# Swapping side chains on a minibinder for a phasin

Our target is a phasin from an unclassified Tardiphaga, one of a family of proteins that coat bacterial polyester storage granules.

Here is the target sequence: MSENNSVPHSVPAIATALRQRAAQAAAVQSELAKKVMEINQHWLERIQKDSTEAWQLLFKFGGTPAVGEKIKLCEQWIEGAMQNAADDASYALDSARALGELEMRFFAPADTAETKPSEDAAESRSA

We start from this 90-residue minibinder: DDDDDDFFFYFLFFSNSFGFKVVVAVIMVRDLKDDLRSDDDDDDDASTIVEHLVSVISRQARKHAGGNGETAAVIAEFASLLKRVLKRAL

Predicted structure:
């Protein structure tokens, strides 16, 4: 019954299973690398934006003679800084959650991975 | 996973965002203080300005406190730091 038709379950079936696990690990690792790069790019862009906005604000501040107008600039800066701090905290938490979800897929059986954009872009898997 | 992810998250956040914003706040406050002094301004005007800006910070902190408890803690600490910077400068 499991003789020649099951001989593949010895070496070639093990090799197939290892190849499938390697492909799934590579796919998840690729998604993780992409996510890490996106997160790093976000923080670099945030730093550049904050620096540009700070210099623009400080130039306006030094060029504004009226104290009332300077107070308004301080209000605007405070509102933006608090919003940015809130956005950054939320982004960092969401990023940690996304990385954790991808790590969970790394240890999950391959067939239970529900949605990854590249699986849809892999086109033919189940279309 | 919980504590390590939260630690990395806060470490990156503090080192990139908090310190830079504090420096900007210090520069603005020093410039305001110089303007108030040079125009024969008195402490009443400075105190009124500080109270107003502190109220703006407090409103913004409450606005963002409705989120996740970890983000709310970060916002509260940043707000407290900004308030201290304003109060010490004037």
């Amino acid at each position: 019954m499991s003789e020649n038709n099951s001989v593949p379950h010895s070496v070639p079936a093990i090799a197939t299973a290892l190849r499938q696990r390697a492909a799934q690990a590579a796919a998840v690792q690729s998604e993780l690398a992409k996510k890490v790069m996106e997160i790093n790019q976000h923080w670099l862009e945030r730093i550049q934006k904050d620096s540009t906005e700070a210099w623009q604000l400080l130039f306006k501040f030094g060029g504004t003679p009226a104290v009332g107008e300077k107070i308004k600039l301080c209000e605007q800066w405070i509102e933006g800084a608090m919003q940015n701090a809130a956005d950054d905290a939320s982004y960092a938490l969401d990023s940690a959650r996304a990385l954790g979800e991808l790590e969970m897929r790394f240890f999950a059986p391959a067939d239970t991975a529900e949605t990854k954009p590249s699986e849809d872009a892999a086109e033919s898997r189940s279309a | 996973d919980d504590d390590d992810d939260d630690f990395f998250f806060y470490f990156l956040f503090f080192s990139n965002s908090f310190g830079f914003k504090v420096v900007v706040a210090v520069i603005m406050v020093r410039d305001l203080k110089d303007d108030l002094r040079s125009d024969d301004d008195d402490d009443d005007d400075a105190s009124t300005i500080v109270e107003h800006l502190v109220s703006v910070i407090s409103r913004q902190a409450r606005k963002h406190a409705g989120g996740n408890g970890e983000t709310a803690a970060v916002i509260a600490e940043f707000a407290s730091l900004l308030k201290r910077v304003l109060k010490r400068a004037l």

The site is helical, with a greasy stretch around the target's Phe61, Trp77, Ile78 and Met82 and charges such as Asp50, Lys70 and Glu75 alongside. Nothing here has been made or tested, so every structure and binding effect is a prediction. Each design puts a few swaps into the best binder so far, which we call the reference.

## F14L and S17Q

The F14L, S17Q design is scored against the starting binder, and its predicted binding is better. On the binder's first helix, Phe14 has no steady partner, whereas Leu14 rests on the target's Asp88 and Ala89. Ser17 only grazes the target's Asp88, but the longer Gln17 lies against Trp43 and hydrogen bonds to Asp50. Either swap could be responsible, and both enter the reference.

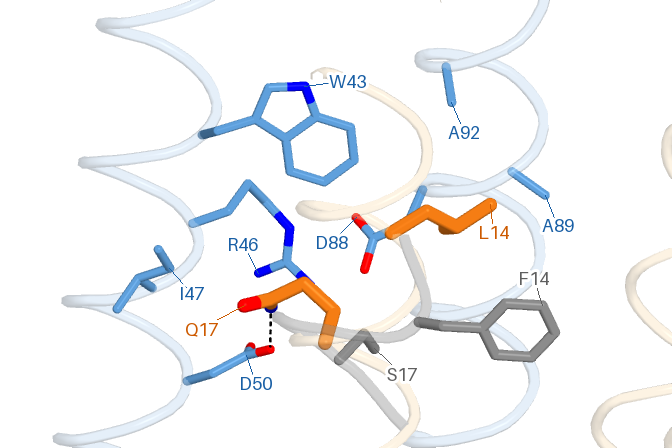
S17Q and F14L near the target's Trp43, Asp50, Asp88 and Ala89, with old side chains gray, new ones orange and target residues blue. Throughout, dashed lines are the polar contacts of just the one model drawn; the text follows the consensus of the predictions, so the two can differ.

## K21Y, M28L and T71V

Together, K21Y, M28L and T71V appear neutral in the prediction. Tyr21 trades lysine's salt bridges to the target's Asp50 and Asp88 for hydrogen bonds to Arg46 and Asp50, perhaps an even exchange. Leu28 keeps methionine's hydrophobic partners, and Val71, on the third helix, settles against the target's Ala86, Ala89 and Ser90. The reference stands.

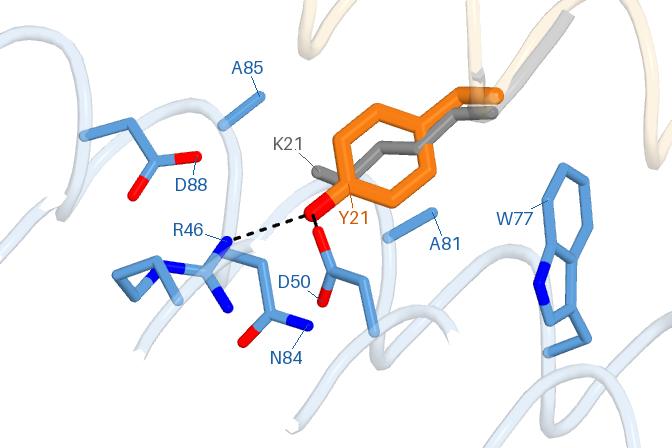
K21Y beside the target's Arg46, Asp50, Trp77 and Asp88.

## Y10F and D35S

With Y10F and D35S, predicted affinity stays about level, so neither is kept. Without its hydroxyl, the binder's ring at position 10 moves from the target's Ile39 and Leu99 to Ala92. Ser35 still touches the target's Lys70 but loses aspartate's salt bridge, suggesting that this charge pair is dispensable.

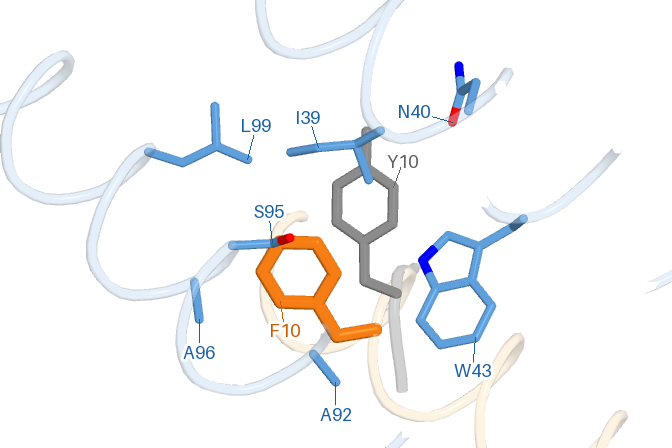
Y10F among the target's Ile39, Ala92 and Leu99.

## Q17W, L32Y and Q60Y

The computed effect of Q17W, L32Y and Q60Y is a large reduction in binding. In the reference, Gln17 bonds to the target's Asp50, Leu32 meets Phe61 and Lys70, and Gln60 lies on Glu79 and Met82. The new rings may crowd the interface, but with no reliable pose we cannot blame any one. We keep the reference.

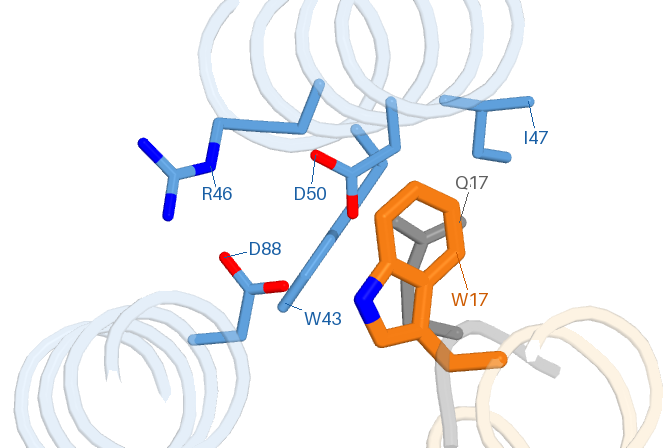
Q17W with the target's Trp43, Ile47 and Asp50.

## L14V and F20M

Next to the reference, the L14V, F20M design is predicted to bind about equally well. The shorter Val14 loses its hold on the target's Asp88 and Ala89, while Met20 keeps Asp50 and Ser51 but misses Ala54. New contacts from the binder's third helix may compensate. Neither swap is adopted.

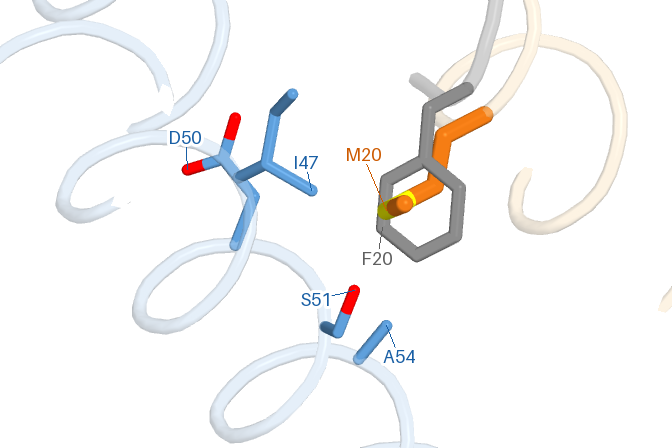
F20M facing the target's Asp50, Ser51 and Ala54.

## D35S and H52R

D35S and H52R have a roughly neutral influence on modelled binding. Ser35 replaces the salt bridge to the target's Lys70 with a hydrogen bond. On the second helix, Arg52 turns histidine's hydrogen bond to the target's Glu75 into a salt bridge and also reaches Ile71. One charge pair goes, another arrives, and the reference stays.

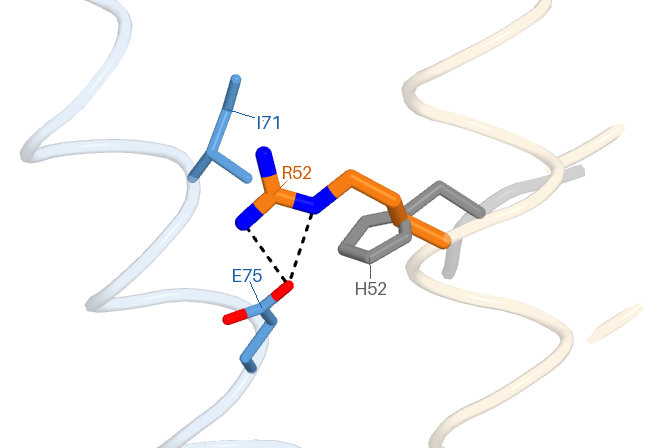
H52R beside the target's Ile71 and Glu75.

## Y10F and V74T

We score Y10F with V74T, and predicted binding comes out equivalent. This time Phe10 leaves the target's Ile39 and Leu99 for Ala96, hinting that the ring has no fixed seat. Thr74, shaped much like valine, keeps the contact with the target's Ala89. We carry neither forward.

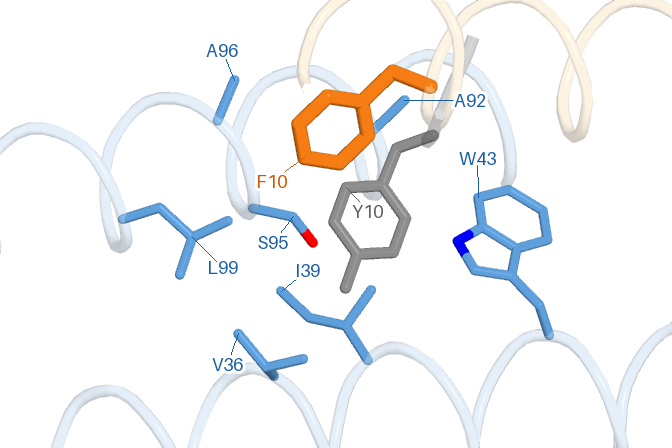
Y10F near the target's Ile39, Ala96 and Leu99.

## F7Y, F9Y and I27V

In the model, F7Y, F9Y and I27V appear to leave binding about where it is. Tyr7 stays on the target's Ala96, and the smaller Val27 still reaches Leu58. Tyr9 turns a glancing contact with the target's Asn40 into a hydrogen bond, which may merely replace one to water. The reference is unchanged.

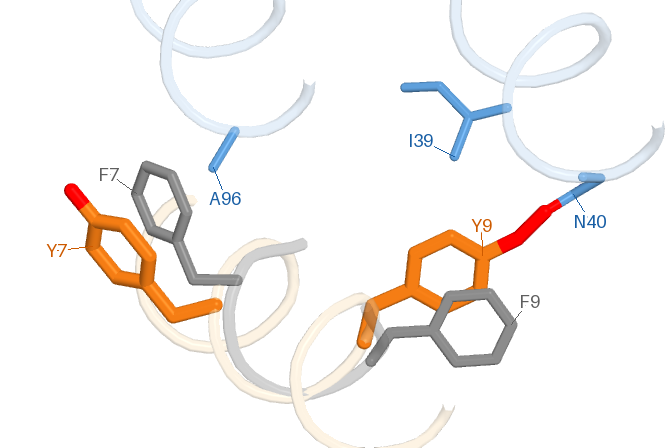
F7Y and F9Y with the target's Ile39, Asn40 and Ala96.

## D6E, Y10Q and L82R

With D6E, Y10Q and L82R, predicted affinity falls far below the reference. No trustworthy pose emerges, so we have only the old contacts: Asp6 near the target's Leu99 and Glu103, Tyr10 on Ile39 and Leu99, and Leu82 just brushing Trp77. Arginine may put a charge where the binder needs hydrophobic packing, but that is a guess. All are dropped.

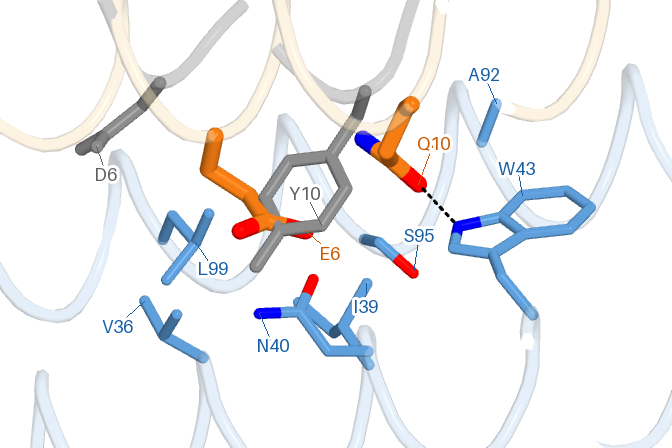
Y10Q and D6E near the target's Ile39, Trp43 and Leu99.

## K21R and F78H

The predicted effect of K21R and F78H is about neutral. Arg21 preserves lysine's salt bridges to the target's Asp50 and Asp88 and adds contact with Asn84. The binder's His78, smaller and more polar than phenylalanine, keeps the target's Ala85 but loses Met82. The reference holds.

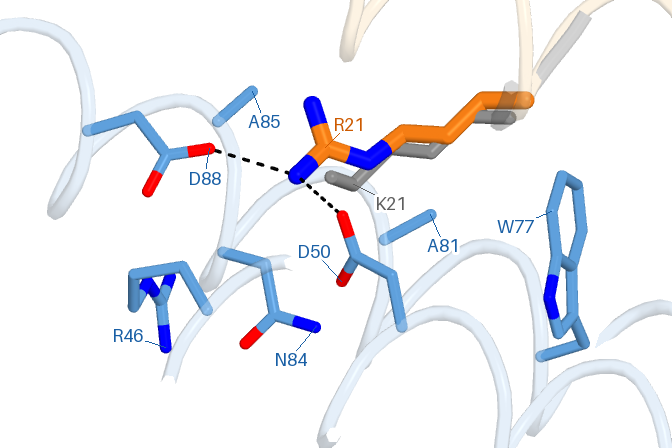
K21R among the target's Asp50, Trp77, Asn84 and Asp88.

## Y10F, Q17K and K21P

The Y10F, Q17K, K21P design is expected to bind about as well as the reference. Phe10 finds no steady partner. Pro21 keeps only the target's Trp77, but Lys17 now forms a salt bridge to Asp50. Moving the charge one helical turn may cover the loss, though it is surprising to see proline tolerated in a helix. None is kept.

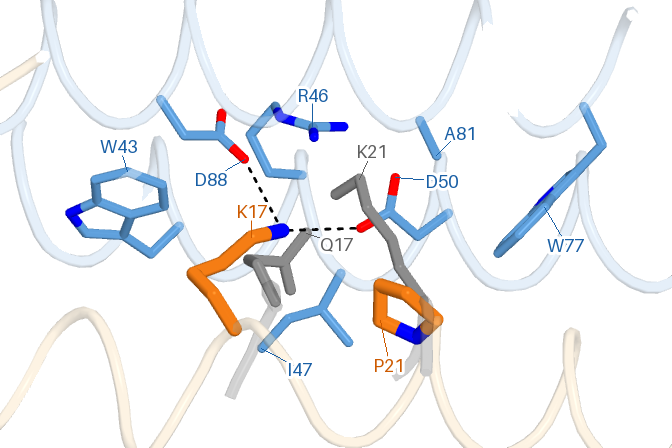
K21P and Q17K near the target's Arg46, Asp50 and Trp77.

## D4L and L82V

D4L and L82V together disfavor binding in the prediction. Asp4 only skims the target's Glu103, as Leu82 does Trp77, and neither replacement makes steady contact. Such small losses hardly explain the result, though valine, a poorer helix former, might unsettle the binder's third helix. We stay with the reference.

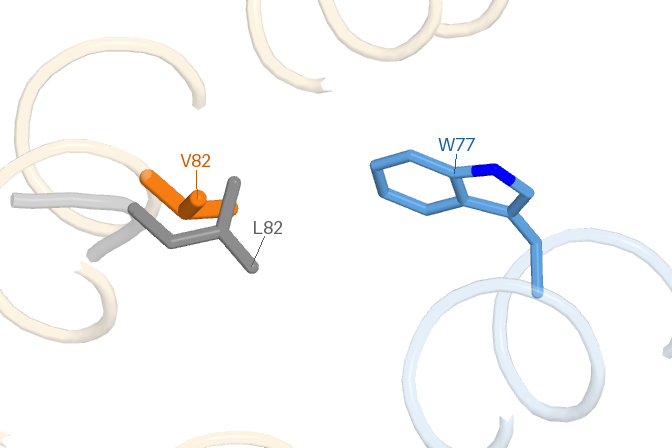
L82V with the target's Trp77.

## F18M and Q60E

Scored against the reference, F18M with Q60E has equivalent predicted binding. Met18 takes over phenylalanine's contact with the target's Ala85. Glu60 still lies on the target's Glu79 and Met82, now with like charges close together, but a new salt bridge from the binder's Arg59 to Glu79 may offset that. Neither swap is retained.

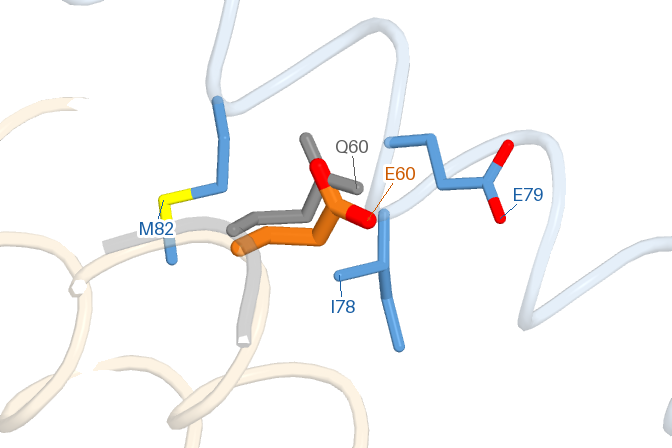
Q60E beside the target's Ile78, Glu79 and Met82.

## Q17Y and V56W

By the calculation, Q17Y and V56W appear neutral. Tyr17 gives up the target's Trp43 but hydrogen bonds to Asp50 and Asp88, so a ring can fit here. Trp56 keeps valine's contact with the target's Ile78 and bonds to the backbone of Glu75. The binder's Leu14 and Lys21 lose some packing, perhaps cancelling the gains, and the reference remains.

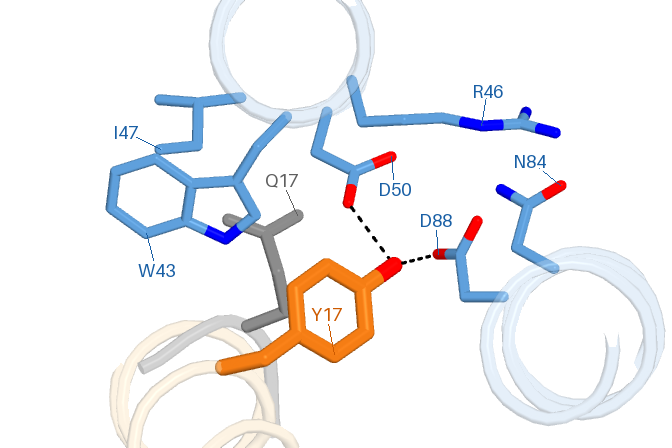
Q17Y near the target's Trp43, Asp50 and Asp88.

## Y10G, A25L and I75V

With Y10G, A25L and I75V, predicted affinity improves over the reference. Gly10 abandons the target's Ile39 and Leu99, leaving only faint contact with Trp43 and Ala92. Leu25 offers the target's Trp77 more hydrophobic surface than alanine can, and Val75 stays on Ala86. The binder's Gln17 also gains the target's Ile47. The helices may seat better, though no swap earns the credit alone. This becomes the reference.

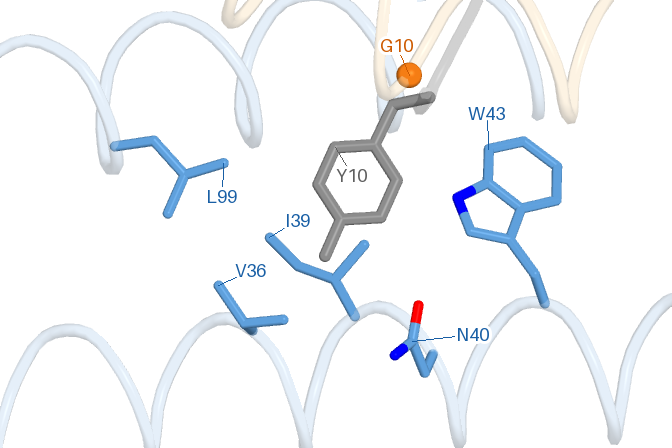
Y10G near the target's Ile39, Trp43 and Leu99.

## G10A, K21I and L32I

Against this new reference, the computed effect of G10A, K21I and L32I is a reduction in binding. Ala10 has no steady contact, and Ile32 keeps leucine's partners. Ile21 stays on the target's Trp77 and Ala81, with a backbone hydrogen bond to Trp77, but forfeits the salt bridges to Asp50 and Asp88. That uncompensated loss is a plausible cause, and we discard the design.

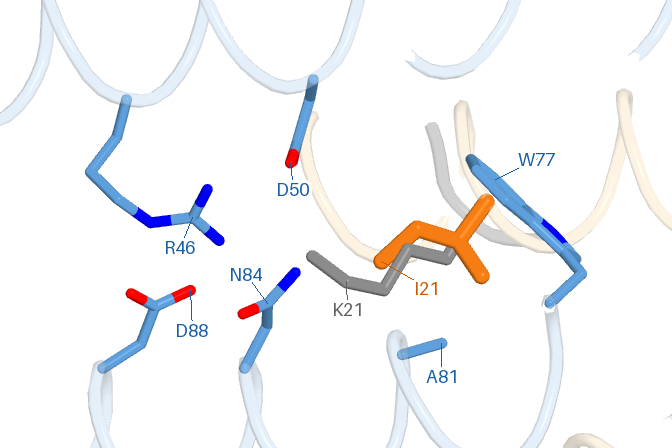
K21I among the target's Asp50, Trp77, Ala81 and Asp88.

## L32I and T71V

The L32I, T71V design is predicted to bind about as well as the reference, which stays. Like leucine, Ile32 meets the target's Phe61, Lys70 and Ile71. Val71 extends threonine's contact with the target's Ala86 to Ala89 and Ser90. This shifts suspicion for the previous drop toward G10A or K21I.

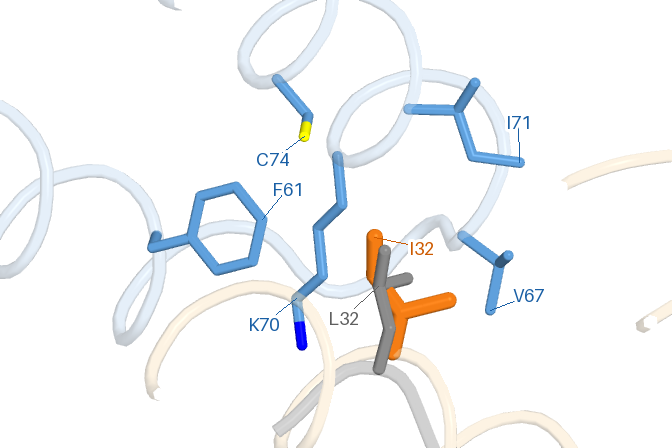
L32I beside the target's Phe61, Lys70 and Ile71.

## K21L and L53K

K21L and L53K strongly disfavor binding in the model, and no dependable pose is found. Leucine cannot form Lys21's salt bridges to the target's Asp50 and Asp88. Meanwhile, lysine puts a charge where the binder's Leu53 nestles against the target's Cys74 and Ile78. Either could be costly, and neither is kept.

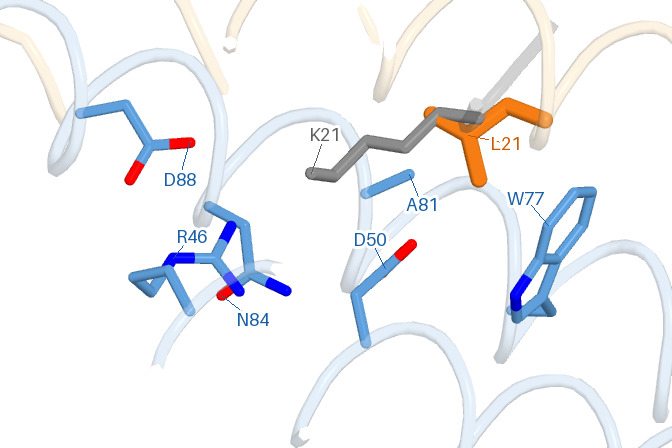
K21L with the target's Asp50, Trp77 and Asp88.

## What this target wants

The best design overall carries Y10G, F14L, S17Q, A25L and I75V. It has a confidently modelled interface and is predicted to bind better than the start.

Here is its sequence: DDDDDDFFFGFLFLSNQFGFKVVVLVIMVRDLKDDLRSDDDDDDDASTIVEHLVSVISRQARKHAGGNGETAAVVAEFASLLKRVLKRAL

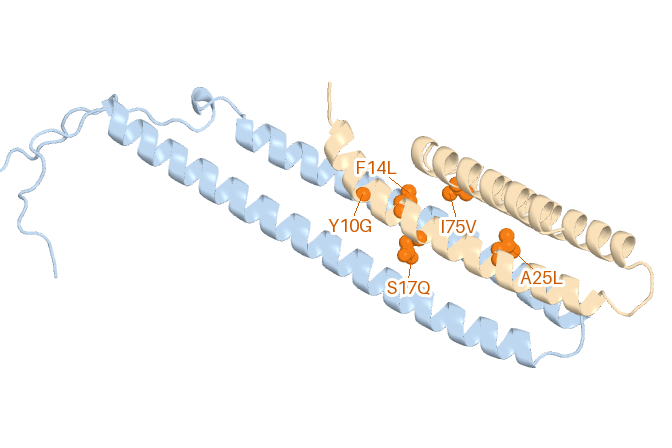
The final complex, with the target pale blue, the binder pale orange and side chains that differ from the start as orange spheres.

The predictions favor a hydrophobic center. The binder's Val24, Leu25 and Met28 cover the target's Trp77, Leu32 meets Phe61, and Leu53, Val56 and Ile57 gather around Ile78.

Beside that center, they favor a partner for the target's Asp50: a long hydrogen bond donor at binder position 17, and lysine, arginine or tyrosine at 21. Proline at 21 holds level in a design where Lys17 supplies the charge. Binder position 10 needs no ring, and extra polar bonds from positions 9, 52 and 56 bring no clear predicted gain.

The combinations to avoid include aliphatic replacements for the binder's Lys21, a charge at 53, replacing Leu82, and several bulky rings added at once. Because these swaps arrive in groups, each remains a suspect rather than a proven cause.